Target sequence, a coil containing protein from unclassified Caudoviricetes (possibly one domain of it): MSNITIKEEFLAGTSFKAAITEARDLSRRMSVAYVEFQFNGVTCNIGQDADLFLAEEDYRDGATRITYA

Starting binder, a nanobody: QVQLVESGGGLVQAGGSLRLSCAASGRTFSIFIMGWFRQAPGKEREFVAAIIWSSGSTYYADSVKGRFTISRDNAKNTVYLQMNSLKPEDTAVYYCAAIARPSPLSSSLGDQYWGQGTQVTVSS

A model of the two together, with the target as the first chain:
Amino acid sequence: MSNITIKEEFLAGTSFKAAITEARDLSRRMSVAYVEFQFNGVTCNIGQDADLFLAEEDYRDGATRITYA
Amino acid sequence: QVQLVESGGGLVQAGGSLRLSCAASGRTFSIFIMGWFRQAPGKEREFVAAIIWSSGSTYYADSVKGRFTISRDNAKNTVYLQMNSLKPEDTAVYYCAAIARPSPLSSSLGDQYWGQGTQVTVSS
Repeated sequence: MSNITIKEEFLAGTSFKAAITEARDLSRRMSVAYVEFQFNGVTCNIGQDADLFLAEEDYRDGATRITYA
Repeated sequence: QVQLVESGGGLVQAGGSLRLSCAASGRTFSIFIMGWFRQAPGKEREFVAAIIWSSGSTYYADSVKGRFTISRDNAKNTVYLQMNSLKPEDTAVYYCAAIARPSPLSSSLGDQYWGQGTQVTVSS
């Protein structure tokens, strides 16, 4: 697995759940460590095995940085 | 549909250079991340380099950074991998891929296209 982080942007109106789901899928397809994006000012780094349930909980709880591998 | 045709592989001595090409047909690349991947015998396929077509942003595996350069030619719908300072460890089958950028609609998930692969052999 490469330790590469690819930066991406999602269209306005994308739900958080959709964004992290797409980011995990992209990290798998690219075989990279993370896909990084900004979501409503939150810095997200989502990897191939990211626990999306925990990511959603962190977002609801007001985290400013969400990172799951 | 997108078809990817790789070329430029071959046998080269260590320290040498090769330029791989990946010609695409069928549609514009504006929605794709274009990438090069490689697979050596007995190993998993690994990321080498990528270029986001729309922005031109590039990414490289640490093992090739400084030696390999990914680039594009919009007029020819072609992506290149310039490989310099080649090492025996670079020996692999190299694959070109077109990977759809993230979409809010699930119907565009999983769109990806792969070339047939081109062999690169670096002798010591």

The site combines the target's N-terminal strand, I4 to E8, with a helix carrying E22, L26, R29 and M30. At the start, the binder's framework residues F37 and F47 meet target M30, its CDR2 residue Y59 lies along the strand, and its CDR3 covers the helix and reaches target E8 and L11. Numbering is sequential along each chain, not by an antibody scheme. All structures and outcomes here are computed predictions, untested by experiment. Each step mutates the template, meaning the best binder so far.

Step 1. The R101W/P104V/D111W variant is predicted to bind far worse than the template. In the template's CDR3, R101 forms a salt bridge with target E8, P104 rests on target L11, and the backbone of D111 hydrogen-bonds to target R29. The variant has no reliable pose. Trading charges for bulky rings may be the cause, but the mutations cannot be separated.

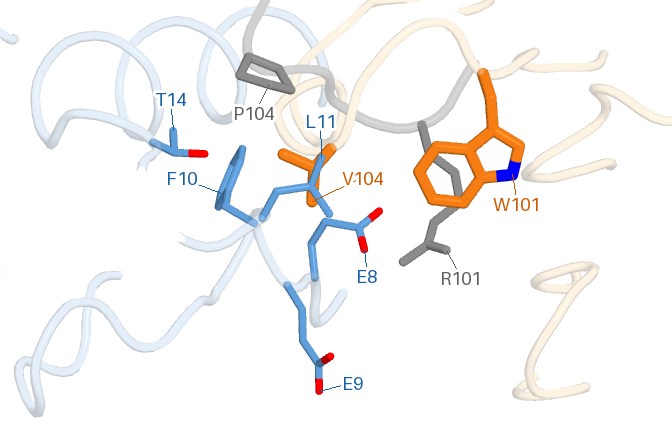
R101W and P104V overlaid on the template's pose near target E8, E9, F10, L11 and T14, with old side chains gray, new ones orange and target residues blue. Throughout, dashed lines are the polar contacts of just the one model drawn; a bond that most other predictions lack is treated as absent in the text.

Step 2. With D111Y alone, the template remains by far the better predicted binder, and the variant cannot be placed with confidence. D111 bonds to target R29 through its backbone, which tyrosine also has, so that contact does not explain the loss. A small acidic side chain may help shape CDR3.

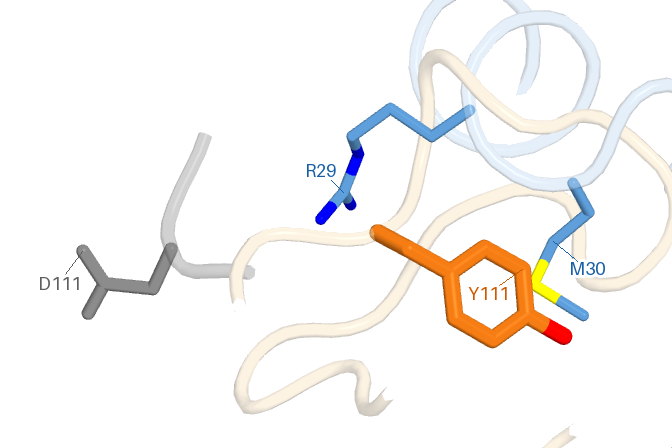
D111Y overlaid on the template's pose, with target R29 and M30.

Step 3. Swap in Y59E/D111E and the modelled binding ends up much weaker. Binder Y59 lies against target I4 and I6 and hydrogen-bonds to the backbone of target K7, while the variant finds no settled pose. Glutamate is a poor partner for isoleucines, although the longer acid at binder position 111 may also contribute.

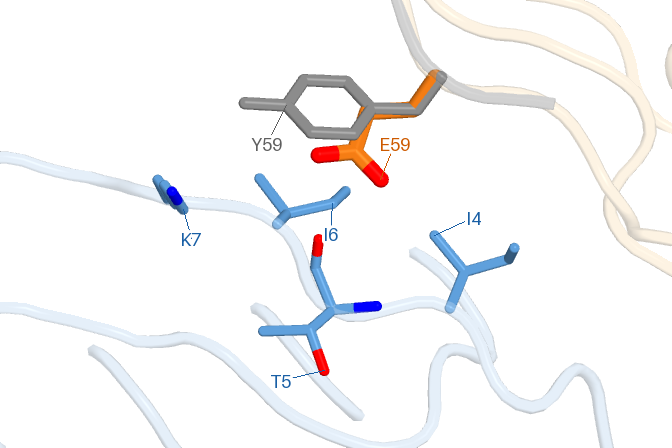
Y59E overlaid on the template's pose, with target I4 to K7.

Step 4. The Y59G variant is expected to bind far less tightly than the template. Glycine removes the ring that covers target I4 and I6, along with its hydroxyl, and no dependable pose remains. As a lone mutation, it suggests that this tyrosine anchors the binder on the strand.

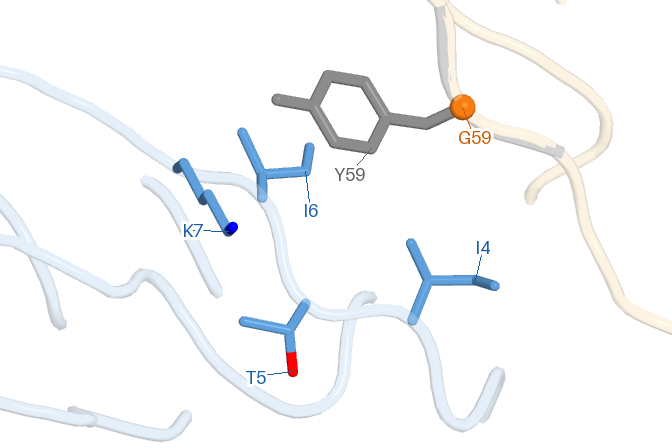
Y59G overlaid on the template's pose, with target I4 to K7.

Step 5. With I99G in place, predicted binding is far worse. I99, in CDR3, sits against target R29 and M30, and without its side chain the binder's placement is uncertain. Glycine probably costs nonpolar contact with the helix and may loosen the loop.

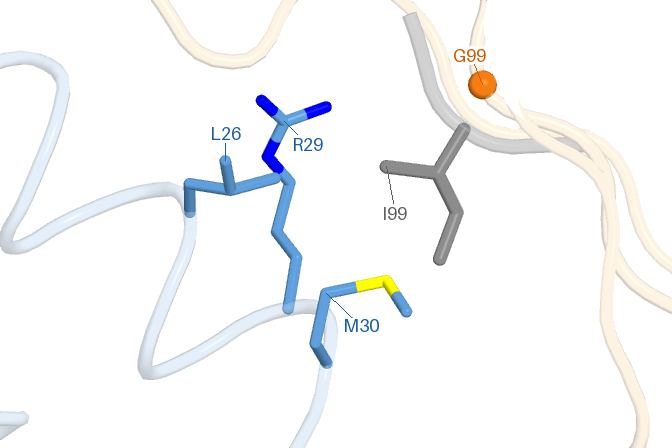
I99G overlaid on the template's pose, with target L26, R29 and M30.

Step 6. The I99L/P104R variant binds far worse in the prediction. No trustworthy pose replaces the contacts of I99 with target R29 and M30, or of P104 with target L11. Leucine stays hydrophobic but branches farther from the backbone, while arginine adds charge and removes proline's rigidity. Either could be responsible.

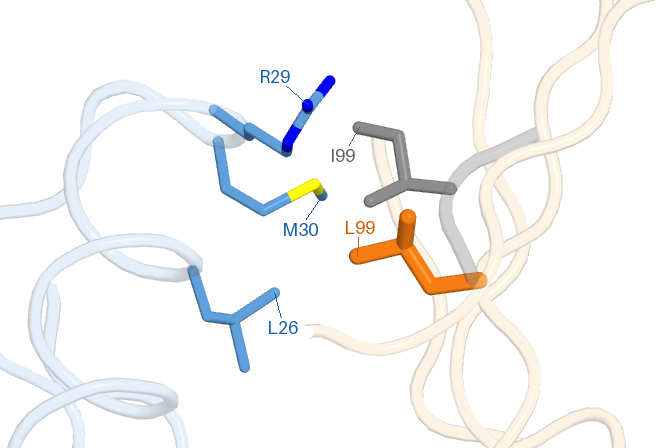
I99L with target L26, R29 and M30.

Step 7. Against A50H/I99P/S103A, the template is predicted to be much the better binder. A50 in CDR2 only grazes target M30, S103 in CDR3 only grazes target E22, and I99 leans on the helix. The variant has no clear pose. Histidine may crowd the interface, or proline may distort CDR3.

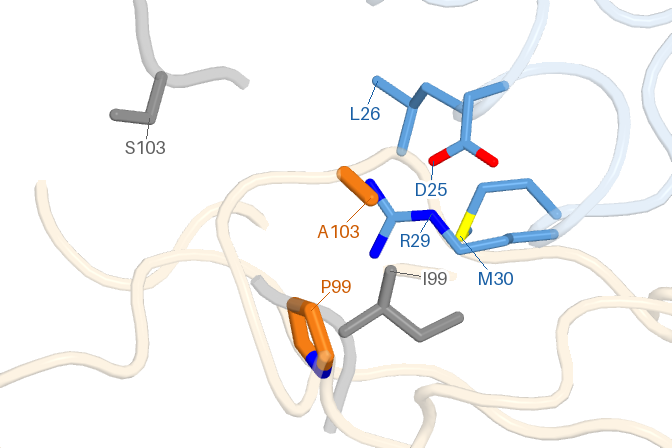
I99P and S103A overlaid on the template's pose, with target D25, L26, R29 and M30.

Step 8. Swap in Q112M and the nanobody becomes a stronger predicted binder, and the new template. This CDR3 position lies against target R29 before and after, and methionine may better suit the arginine's aliphatic stem. Elsewhere, binder F32 gains contact with target E8 and L26, and binder Y59 with target T5. Binder I33 leaves target L26, P102 leaves target E8, and A100 loses its backbone hydrogen bond to target R29. The benefit could partly reflect this resettling.

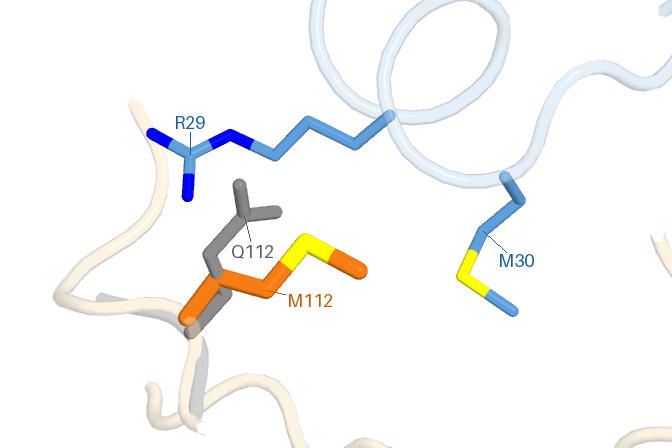
Q112M with target R29 and M30.

Step 9. The R101L/L105S/L109G variant is expected to bind far less tightly than the template. In the template's CDR3, R101 now forms salt bridges with target E8 and E22, L109 nestles against target E22, L26 and R29, and L105 has no lasting contact. The variant cannot be reliably placed, plausibly because it gives up charge pairing and helix packing together.

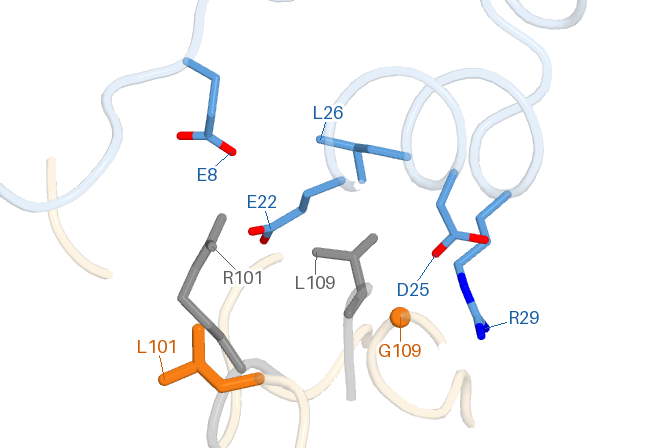
L109G and R101L with target E8, E22, D25, L26 and R29.

Step 10. With S107E in place, predicted binding is about the same, so the mutation is not kept. S107, in CDR3, just brushes target A18 and E22, whereas the glutamate rests against target A18. The closer contact brings no evident benefit, which suggests a tolerant position at the rim.

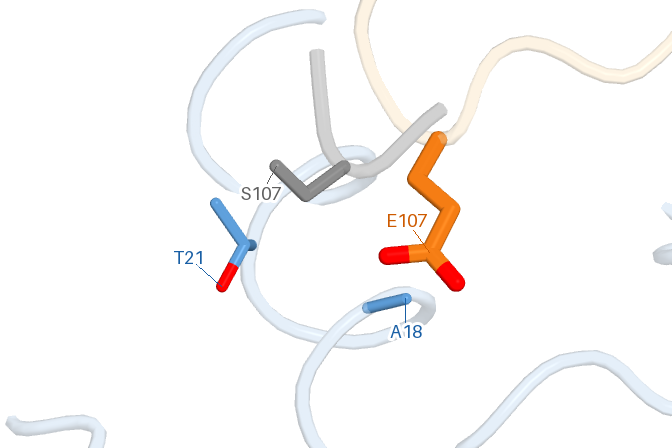
S107E with target A18 and T21.

Step 11. The F32K/Y59F/S108R variant is predicted to bind far worse. In the template, F32 of CDR1 contacts target E8 and L26, Y59 covers target I4 to I6, and S108 of CDR3 skims target E22. No convincing pose survives. Lysine puts a charge where a ring met leucine, and phenylalanine lacks the hydroxyl that presumably bonds to target K7, but neither effect is isolated.

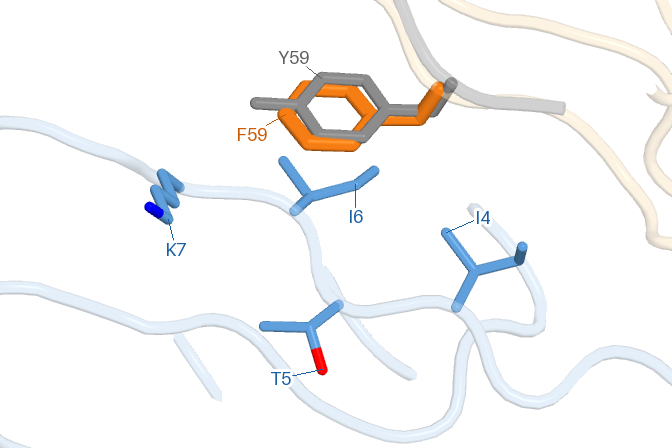
Y59F with target I4 to K7.

Step 12. With R101K/L105R, the template is outperformed in predicted binding, and both mutations are carried forward. K101 preserves the salt bridges to target E8 and E22. R105 reaches target L11, where leucine made no stable contact, and binder L109 adds target D25. Arginine's reach, and extra positive charge near an acidic surface, may help, though the gain belongs to the pair.

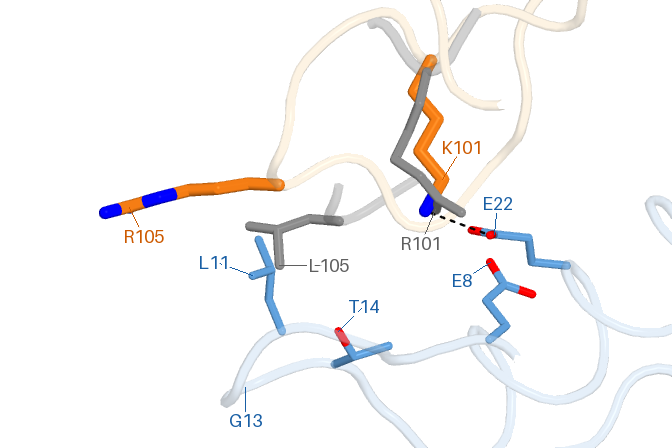
R101K and L105R with target E8, L11, G13, T14 and E22.

Step 13. Swap in Y59V/G110P/D111R and the modelled binding is much weaker, with no secure pose. Valine is probably too short to replace Y59 along the target strand. The template's G110 hydrogen-bonds through its backbone to target R29, which D111 now touches only lightly. Proline could disturb that backbone, and the new arginine could repel the target's.

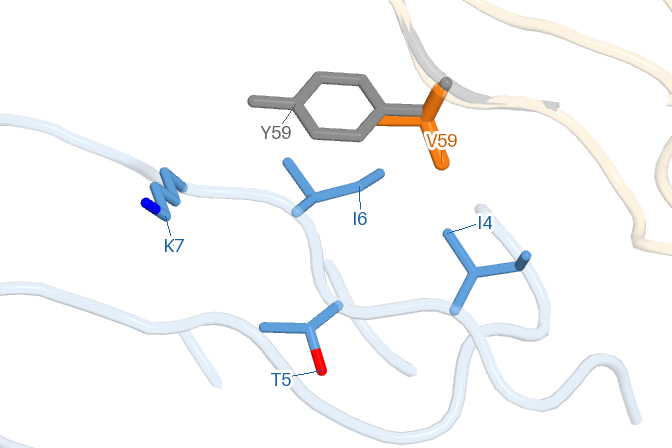
Y59V overlaid on the template's pose, with target I4 to K7.

Step 14. The S108N/L109F variant is expected to bind far less tightly than the template. N108 presses on target E22, which serine hardly reached. F109 keeps target E22 and L26, adds a backbone hydrogen bond to that glutamate, and trades target D25 and R29 for E8 and F10. Meanwhile binder F32 loses target L26, I33 loses target M30, and K101 loses its salt bridge to target E8. The larger ring may win its contacts at its neighbours' expense, though it is not tested alone.

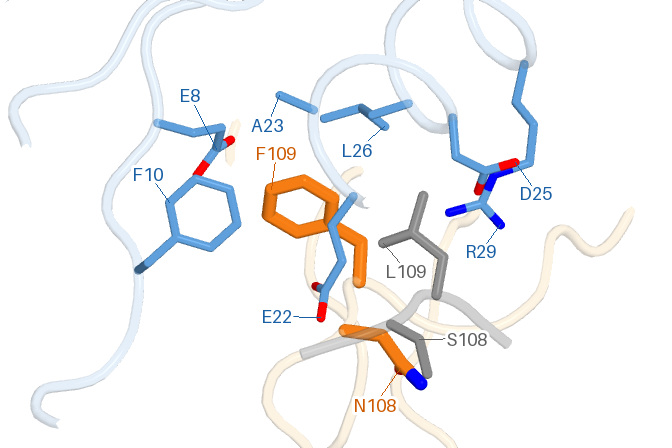
L109F and S108N with target E8, F10, E22, A23, D25, L26 and R29.

Step 15. With Y59I/P104Q/M112L in place, predicted binding is far worse. The template has Y59 on the target strand, P104 lightly touching target L11 and M112 against target R29, while the variant's pose is unresolved. Isoleucine offers neither ring nor hydroxyl, which fits the earlier losses at position 59, but the other mutations may share the blame.

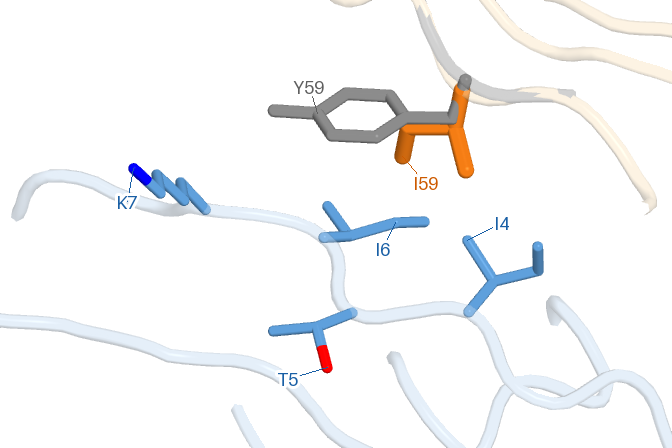
Y59I overlaid on the template's pose, with target I4 to K7.

Step 16. The D111Y variant, now made on the updated template, is predicted to bind far worse. Aspartate and tyrosine alike make only glancing contact with target R29. The losses lie elsewhere: binder F47 leaves target S2, and K101 loses its salt bridges to target E8 and E22. This points to an indirect effect, perhaps through the shape of CDR3.

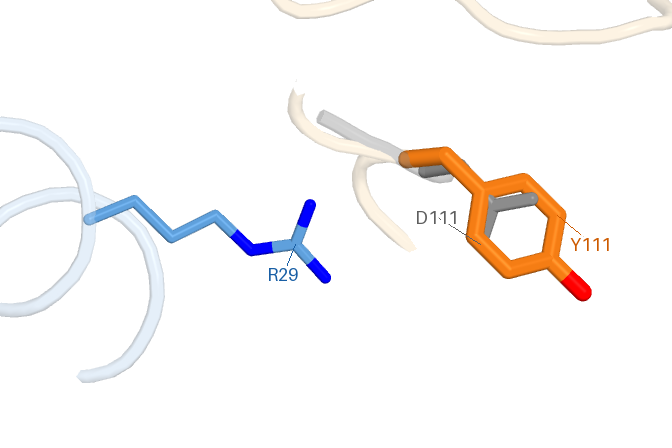
D111Y with target R29.

Step 17. With F29S/I52M/I99V, the template is outperformed in predicted binding, and the variant replaces it. Binder position 29, in CDR1, has no persistent contact before or after. M52, in CDR2, brushes target I6 as isoleucine did, and also target K7. V99 keeps target R29 but releases target M30, while binder I33 gains target I6. Valine shares isoleucine's beta branching, unlike glycine, leucine or proline, which may be why it is tolerated. The contacts do not show which mutation brings the gain.

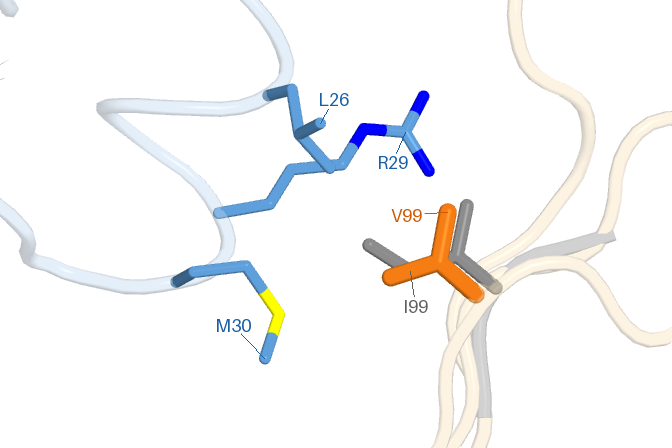
I99V with target L26, R29 and M30.

The best design overall carries F29S/I52M/I99V/R101K/L105R/Q112M. It is predicted to bind far better than the starting nanobody, with moderate confidence in the modelled interface.

Final sequence: QVQLVESGGGLVQAGGSLRLSCAASGRTSSIFIMGWFRQAPGKEREFVAAIMWSSGSTYYADSVKGRFTISRDNAKNTVYLQMNSLKPEDTAVYYCAAVAKPSPRSSSLGDMYWGQGTQVTVSS

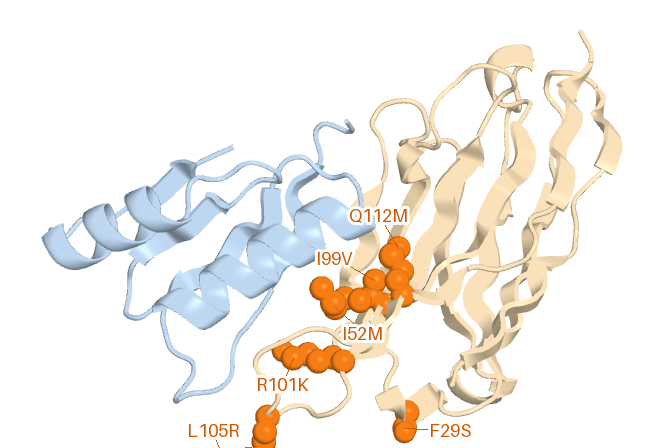
The whole final complex, with the target pale blue, the binder pale orange and side chains that differ from the start as orange spheres.

The predictions favor a binder that covers the target's strand and helix with aromatic and aliphatic side chains. Binder position 59 wants tyrosine, lying on target T5 and I6 and bonding to the backbone of target K7. Binder I33, F37 and F47, never varied here, surround target M30, while F32 spans target E8 and L26. Around target R29, the favored CDR3 has a beta-branched residue at 99, leucine at 109, glycine at 110 for a backbone hydrogen bond, and methionine at 112. A positive side chain at 101 pairs with target E22, and lysine there does well together with arginine at 105.

The predictions argue against replacing binder Y59, stripping the side chain from position 99, or changing D111, despite its slight direct contact. More tentatively, since these came in combinations, they disfavor a hydrophobic residue at 101 and either glycine or a bulky ring at 109. New contacts do not by themselves improve predicted binding, particularly when established ones are lost along the way.